# Antibody Fv variants against an HPr domain-containing protein

A phenylalanine, set in a loop between an alanine and a proline, was the most distinctive residue of the site on the target, an HPr domain-containing protein from Eubacteriales. The binder was an antibody Fv. All structures and binding outcomes described here came from computation, and none was measured.

Target sequence: MQMKRGIFMVCRTMVLNNKTGLHMRPAGLLVGEANRCRSHIMMIHGEHKMNCKSLMSLLAFPVPPGDEVTIECEGEDEEQDLERITDFIAHLE

Starting Fv: VH: EVQLVESGGGLVQPGGSLRLSCAASGFTFSKHSMNWVRQAPGKGLEWVSIITYGSGDHEYADSVKGRFTISRDNAKNSLSLQMNSLRDEDTAVYYCARFLLAPSPSLEDVWGQGTTVTVSS VL: DIQMTQSPSSVSASVGDRVTITCRASQGIDDDLAWYQQKPGKAPKFLIYAANYLDSGVPSRFSGSGSGTDFTLTISSLQPEDFATYYCLQTFDLTLTFGGGTKVEIK

Predicted complex (target, then binder):
Amino acid sequence: MQMKRGIFMVCRTMVLNNKTGLHMRPAGLLVGEANRCRSHIMMIHGEHKMNCKSLMSLLAFPVPPGDEVTIECEGEDEEQDLERITDFIAHLE
Amino acid sequence: EVQLVESGGGLVQPGGSLRLSCAASGFTFSKHSMNWVRQAPGKGLEWVSIITYGSGDHEYADSVKGRFTISRDNAKNSLSLQMNSLRDEDTAVYYCARFLLAPSPSLEDVWGQGTTVTVSS
Amino acid sequence: DIQMTQSPSSVSASVGDRVTITCRASQGIDDDLAWYQQKPGKAPKFLIYAANYLDSGVPSRFSGSGSGTDFTLTISSLQPEDFATYYCLQTFDLTLTFGGGTKVEIK
């Protein structure tokens, strides 16, 4: 599901389906992909808002497999980056 | 009440070993990444090591890599730092800490009171 | 590793003064910067995360700003309890690094 939240922000809620959740390796892969994007990219899980470009941010709080996350992208490429990042997350192992 | 209490500091000769412990209470220890930070006398703060929640992935500052080992025992709510091949420059107060790294209305940054390690010949 | 250059190393100030402390990162760290306060003999106290987001209970005279590489902590009107050493911490990379510290002293 994709939602637009404000003039320069888009978002999409999805379920994290990889077997391990966002542990060191899958979090590192996501950080690498996010850093190739121009948008400011945040992951929201529960009450925590985490910077997808920061490995330290993603590892601060657990994101278990099967949980819902919302991805927010803000910037000139926000729609393209949202699609890229949500697709990347959907194919994490 | 959330608390972190360090122990295990003391006087040790260069080349010696020491094991620090940090007892955690008041929160679900296994769900949080934990850190060691040190401060040499009269000096600034230096991050030493992190161990992530759950599986215990870890990283170290270059200054201690290969000599220090961080570990956690989630059943005992305990964080440890095994320090081997100690040097004069490892003399410091060592803190364990749970960092708040993202906005959260229900979580807070937590530090222990520190335990002192003195490496002296 | 990301190096954090903090300045000034010390500042002498009076109650009521505006105090500004800066940190510069050796590479872009987005807004992943925290500020800490430390008084002698005490563990550091967390003030600000994500460059400009005040922790609960931190007085509004504290503010943070910046993104990318250049960051500022401002105390708008210095109070007696604010005499302390202040540290920035980059929280972008897994190998965390503190700035060298800024000691705010009574004039």

Binder residues are marked HC (heavy chain) or LC (light chain), and unmarked residues belong to the target. Numbering runs sequentially along each chain and follows no antibody scheme. Each variant was compared with its parent, the best design up to that point.

## 1. LC Leu54Phe

LC Leu54Phe, in CDR-L2, left the ranking essentially unchanged. The starting Fv could not be placed on the target with confidence, and the new phenylalanine found no consistent partner there. The starting design remained the parent.

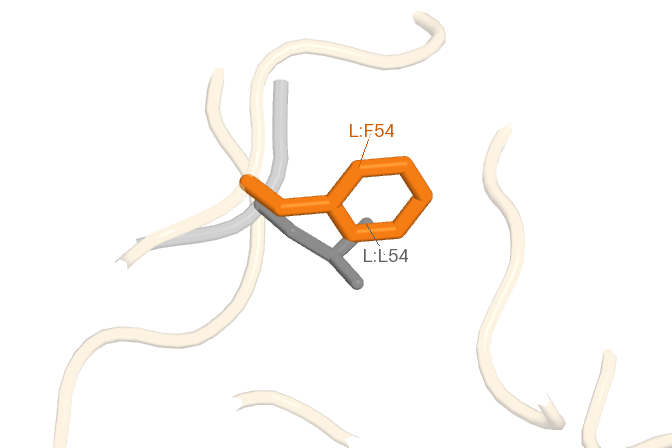
LC Leu54Phe is shown with the old side chain in gray and the new in orange; target residues, blue in close-ups, are too distant to appear. These views use one predicted model apiece and draw its polar contacts as dashes; a bond that most other predictions lack is treated as absent in the text.

## 2. LC Asp32Glu

With LC Asp32Glu, in CDR-L1, predicted affinity increased. Whereas the parent had no reliable binding mode, the glutamate hydrogen-bonded to Asn51 and lay against both Asn51 and Ser54. The charge was unchanged, so the extra methylene probably helped by bringing the carboxylate within reach of the asparagine amide. This variant became the parent.

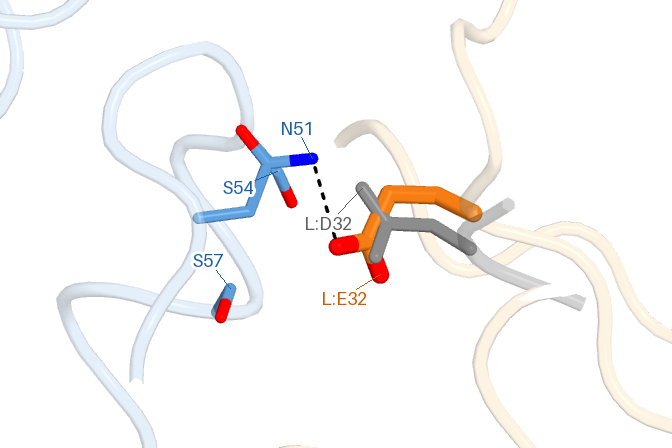
LC Asp32Glu is shown with target Asn51, Ser54 and Ser57.

## 3. HC Tyr53Trp and HC Pro103Arg

The variant combining HC Tyr53Trp and HC Pro103Arg ranked far higher. In CDR-H2, the tyrosine had hydrogen-bonded to the Leu22 backbone and rested along Leu59 through Pro62. The tryptophan bonded instead to the Leu59 backbone while staying against Phe61 and Pro62, ring-shaped partners that suit an indole.

In CDR-H3, the arginine kept the proline's backbone hydrogen bond with Lys49 and also packed against that lysine, despite their like charges. Nearby, hydrogen bonds formed from the HC Leu101 backbone to Ser57 and from HC Ser104 to His48, although HC Thr52 lost Leu59 and LC Leu94 lost Leu55 and Leu59. Removing the proline may have let the loop settle, but neither mutation was tested alone. Both were carried forward.

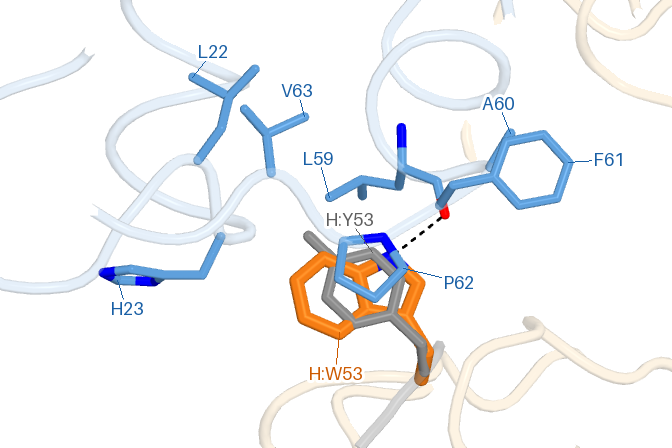
HC Tyr53Trp is shown with target Leu22, His23 and Leu59 through Val63.

## 4. HC Trp53Met and LC Asp31Gln

Together, HC Trp53Met and LC Asp31Gln decreased predicted affinity. The methionine still reached Pro62 but gave up Phe61 and the hydrogen bond to Leu59, and HC Lys31 lost Pro62. In CDR-L1, the aspartate had bonded to Asn51, whereas the glutamine made no lasting contact. Either mutation could have been responsible, and neither was kept.

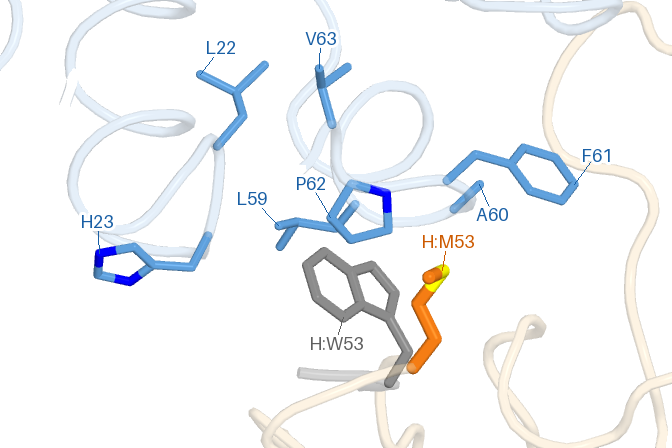
HC Trp53Met is shown among target residues including Leu59, Phe61 and Pro62.

## 5. HC His32Trp

HC His32Trp, in CDR-H1, ranked lower than the parent and was dropped. Both rings lay against Phe61, and LC Leu94 regained Leu55, so the contacts did not explain the decline.

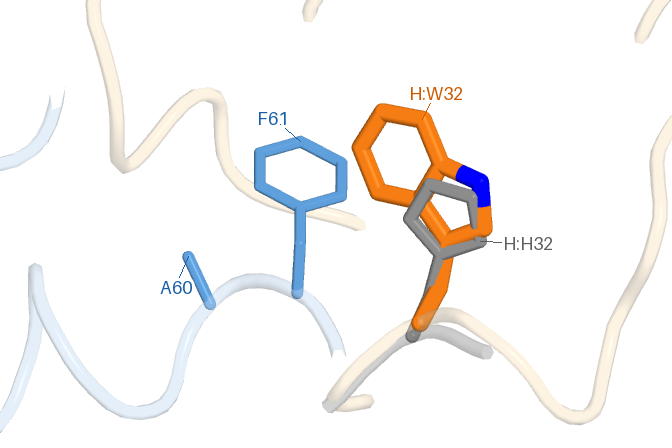
HC His32Trp is shown beside target Ala60 and Phe61.

## 6. HC Ser106Ile

HC Ser106Ile, in CDR-H3, had little effect on predicted affinity. The serine's hydrogen bond to Glu47 gave way to isoleucine packing against His48, while HC Leu107 parted from Phe61. The new nonpolar contact may have offset these losses. The parent was retained.

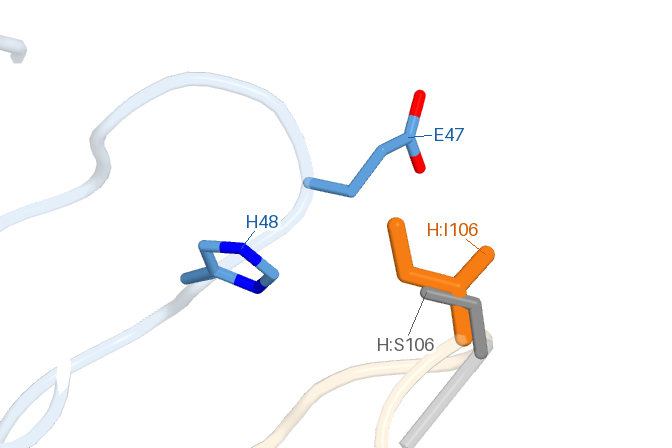
HC Ser106Ile is shown with target Glu47 and His48.

## 7. HC Leu107Tyr

The CDR-H3 variant HC Leu107Tyr ranked about level with the parent and was not adopted. The leucine had touched His48 and Phe61, and the tyrosine touched only Phe61. Pairing aromatic rings here apparently offered no net advantage.

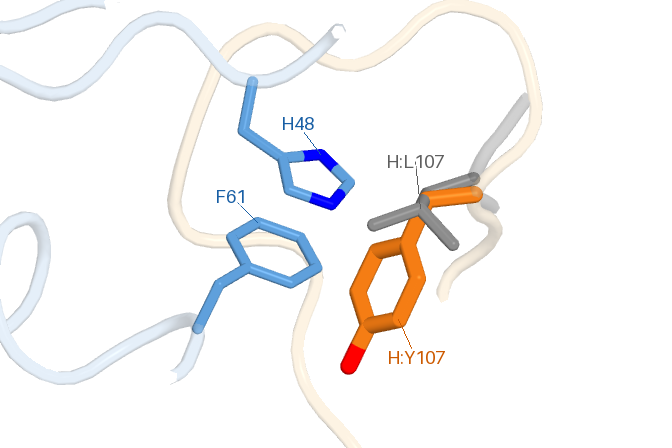
HC Leu107Tyr is shown with target His48 and Phe61.

## 8. HC Ala102Thr

After HC Ala102Thr, in CDR-H3, predicted affinity stayed about the same. The threonine preserved the alanine's contact with Met50 and also reached Ser57. Elsewhere, LC Asp30 gained a hydrogen bond to His40, and HC Leu107 lost Phe61. A little extra bulk seemed to be tolerated without benefit, and the parent stood.

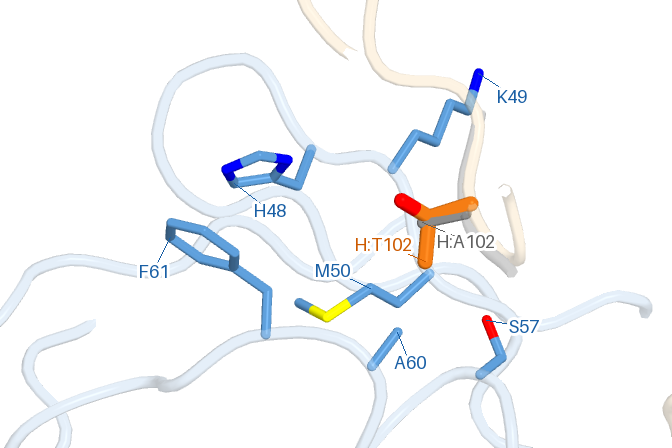
HC Ala102Thr is shown among target residues including His48, Met50 and Ser57.

## 9. HC Ser106Tyr

HC Ser106Tyr decreased predicted affinity and was discarded. The ring leaned on Glu47, to which the serine had hydrogen-bonded. Again LC Asp30 bonded to His40 and HC Leu107 left Phe61. Because isoleucine had given up the same serine bond at no clear cost, that loss alone was an unlikely cause. Tyrosine may have been too bulky, or lacked the compensation isoleucine found at His48.

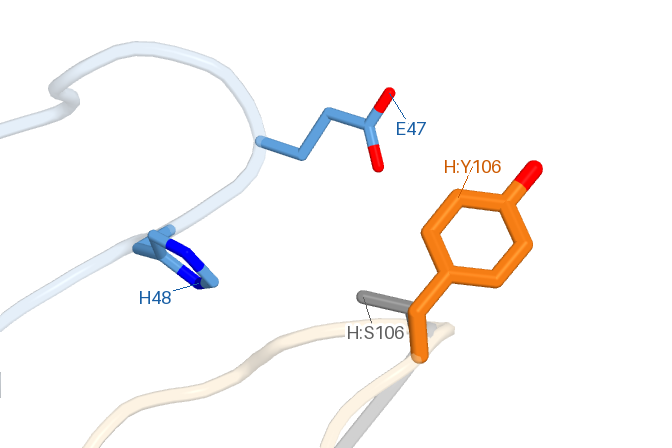
HC Ser106Tyr is shown beside target Glu47 and His48.

## 10. HC Ser33Phe

With HC Ser33Phe, in CDR-H1, the design ranked lower. The serine's hydrogen bond to the Leu59 backbone was replaced by nonpolar contact with Met56 and Leu59. Although LC Asp30 bonded to His40, packing was lost between HC Lys31 and Pro62, HC His32 and Phe61, and HC Leu107 and His48. The large ring plausibly pushed its neighbors off the target. The serine was retained.

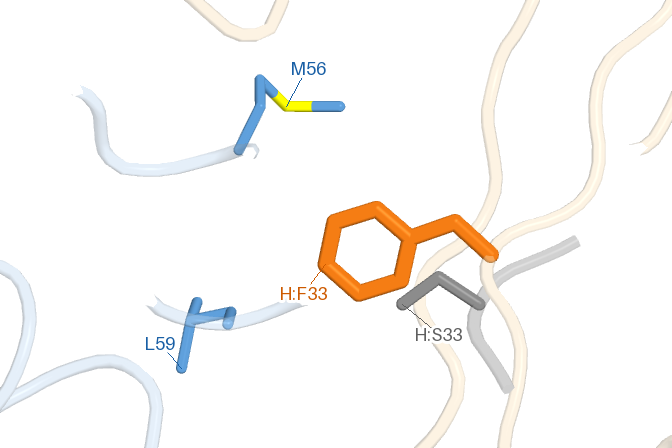
HC Ser33Phe is shown with target Met56 and Leu59.

## 11. HC Ala102Tyr and LC Phe92Trp

When HC Ala102Tyr was paired with LC Phe92Trp, predicted affinity decreased sharply. The tyrosine extended beyond the alanine's partner, Met50, to His48, Ala60 and Phe61. In CDR-L3, the tryptophan preserved the phenylalanine's packing against Lys53 and Ser54 and its backbone bonds to Ser54 and Leu55, adding another to Met56. HC Thr52 and LC Leu94 also regained Leu59.

These gains did not explain the result. Crowding by either larger ring was possible, but their effects could not be separated. Neither mutation was kept.

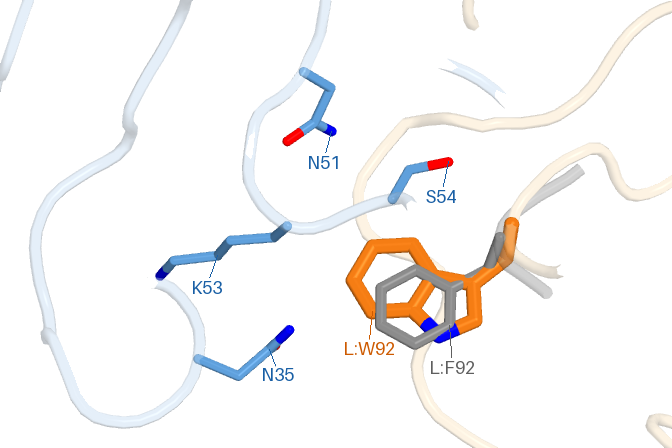
LC Phe92Trp is shown with target Asn35, Asn51, Lys53 and Ser54.

## 12. HC Leu101Val

HC Leu101Val, in CDR-H3, ranked higher and became the parent. The valine kept the leucine's contact with Met56 and its backbone bond to Ser57, and additionally met Ala60. The HC Ser106 backbone bonded to Glu47, and LC Leu94 recovered Leu55 and Leu59. The shorter, β-branched side chain may have allowed both chains to sit closer to the target helix.

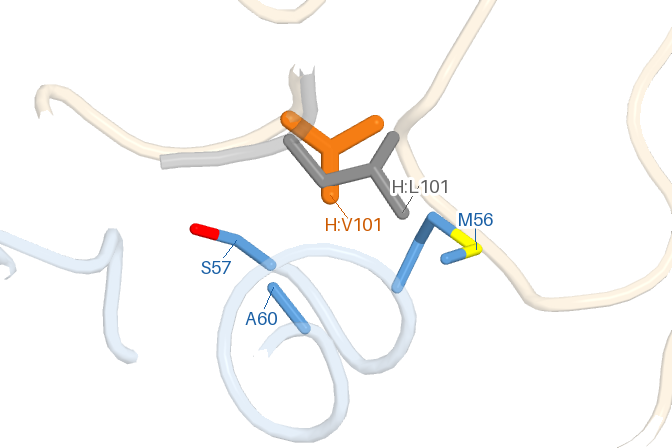
HC Leu101Val is shown with target Met56, Ser57 and Ala60.

## 13. HC His32Asn and LC Asp30Asn

The variant carrying HC His32Asn and LC Asp30Asn ranked far lower and was set aside. The histidine had rested on Phe61, whereas its replacement only grazed Ala60 and Phe61. In CDR-L1, the aspartate's hydrogen bond to Asn51 gave way to marginal contact with Asn35 and Lys53. LC Phe92 also stopped packing against Lys53 and Ser54, and the HC Ser106 backbone released Glu47. Both chains thus loosened, and the decline could not be assigned to either mutation.

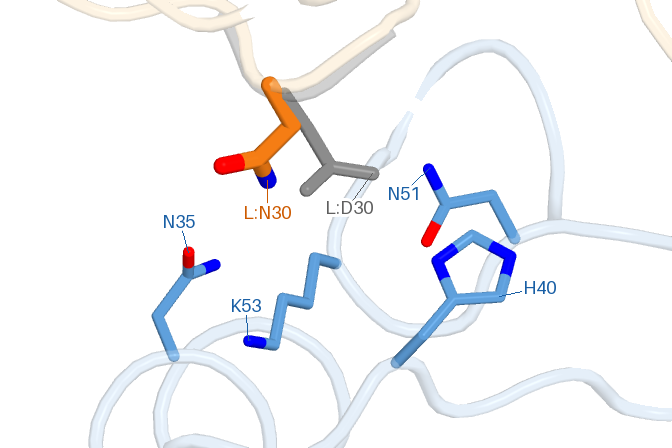
LC Asp30Asn is shown with target Asn35, His40, Asn51 and Lys53.

## 14. HC Leu107Ile and LC Asp31Phe

HC Leu107Ile with LC Asp31Phe left predicted affinity roughly unchanged. The isoleucine contacted Phe61 in place of His48, and the phenylalanine exchanged the aspartate's hydrogen bond to Asn51 for packing against Met42 and Asn51. That bond therefore appeared replaceable, at least in this combination. The parent was kept.

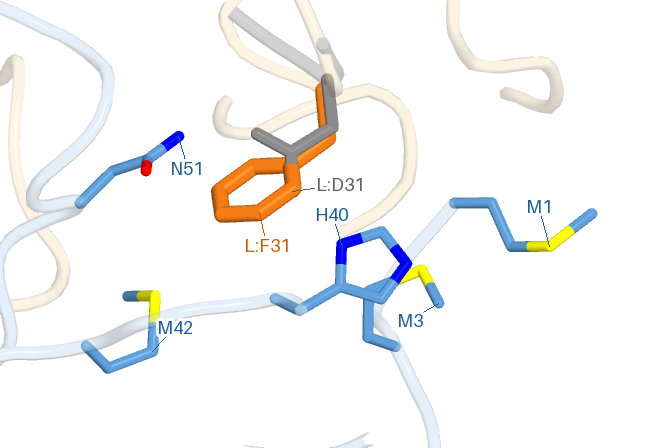
LC Asp31Phe is shown among target residues including His40, Met42 and Asn51.

## 15. HC Pro105Ser and LC Leu94Met

Combining HC Pro105Ser and LC Leu94Met made no appreciable difference to the ranking. In CDR-H3, the serine hydrogen-bonded to Glu47, which the proline had simply touched, but the HC Ser106 backbone lost its own bond there. In CDR-L3, the methionine held Met24 and Leu55 but not Met56 or Leu59, while HC Val101 gained packing with Ser57. Gains and losses may have balanced, and neither mutation was adopted.

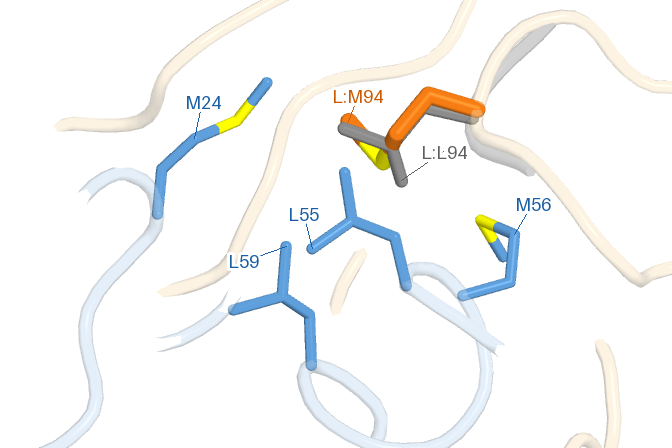
LC Leu94Met is shown with target Met24, Leu55, Met56 and Leu59.

## 16. HC Val101Phe

With HC Val101Phe, predicted affinity decreased. The Met56 contact and the backbone bond to Ser57 persisted, but the Ala60 contact and the HC Ser106 backbone bond to Glu47 disappeared. Leucine and phenylalanine had now both ranked below valine, suggesting limited room against the helix. The valine stayed.

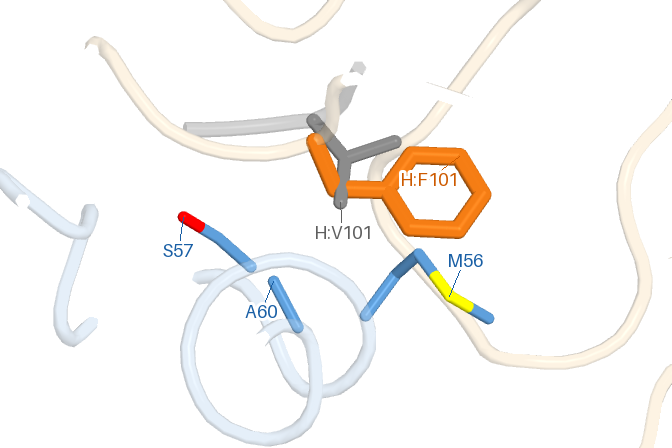
HC Val101Phe is shown beside target Met56, Ser57 and Ala60.

## Final design and target preferences

Variant 12 was the best overall, carrying LC Asp32Glu, HC Tyr53Trp, HC Pro103Arg and HC Leu101Val. It ranked far higher than the starting Fv, and its interface was predicted with confidence.

Final Fv: VH: EVQLVESGGGLVQPGGSLRLSCAASGFTFSKHSMNWVRQAPGKGLEWVSIITWGSGDHEYADSVKGRFTISRDNAKNSLSLQMNSLRDEDTAVYYCARFLVARSPSLEDVWGQGTTVTVSS VL: DIQMTQSPSSVSASVGDRVTITCRASQGIDDELAWYQQKPGKAPKFLIYAANYLDSGVPSRFSGSGSGTDFTLTISSLQPEDFATYYCLQTFDLTLTFGGGTKVEIK

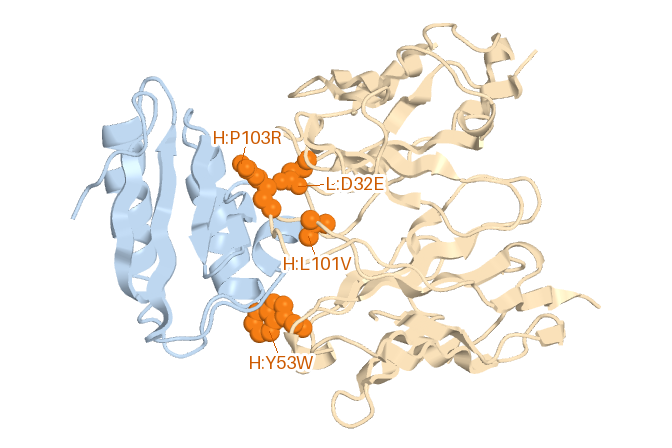
The final complex is shown with the target in pale blue, the binder in pale orange and side chains that differ from the start as orange spheres.

On the nonpolar surface from Leu55 to Pro62, the predictions favored a compact, branched side chain at HC 101 against Met56 and Ala60, and a small hydrogen-bond donor at HC 33 for the Leu59 backbone. The preferred design also set tryptophan at HC 53 and histidine at HC 32 against Phe61, with LC Leu94 and LC Leu96 covering the helix.

On the polar side, the predictions favored the longer acidic side chain, glutamate, at LC 32, which bonded to Asn51 alongside LC Asp30. Backbone hydrogen bonds tied HC Arg103 to Lys49 and LC Phe92 to Ser54 and Leu55. HC 105, HC 107 and LC 31 appeared more permissive.

The predictions disfavored large aromatic replacements at HC 32, HC 33, HC 101 and HC 106. Tested only in pairs, enlarging HC 102 and LC 92, placing asparagine at HC 32 and LC 30, and combining HC Met53 with LC Gln31 were also unfavorable. Overall, side chains that fitted the available space seemed to matter more than added contact.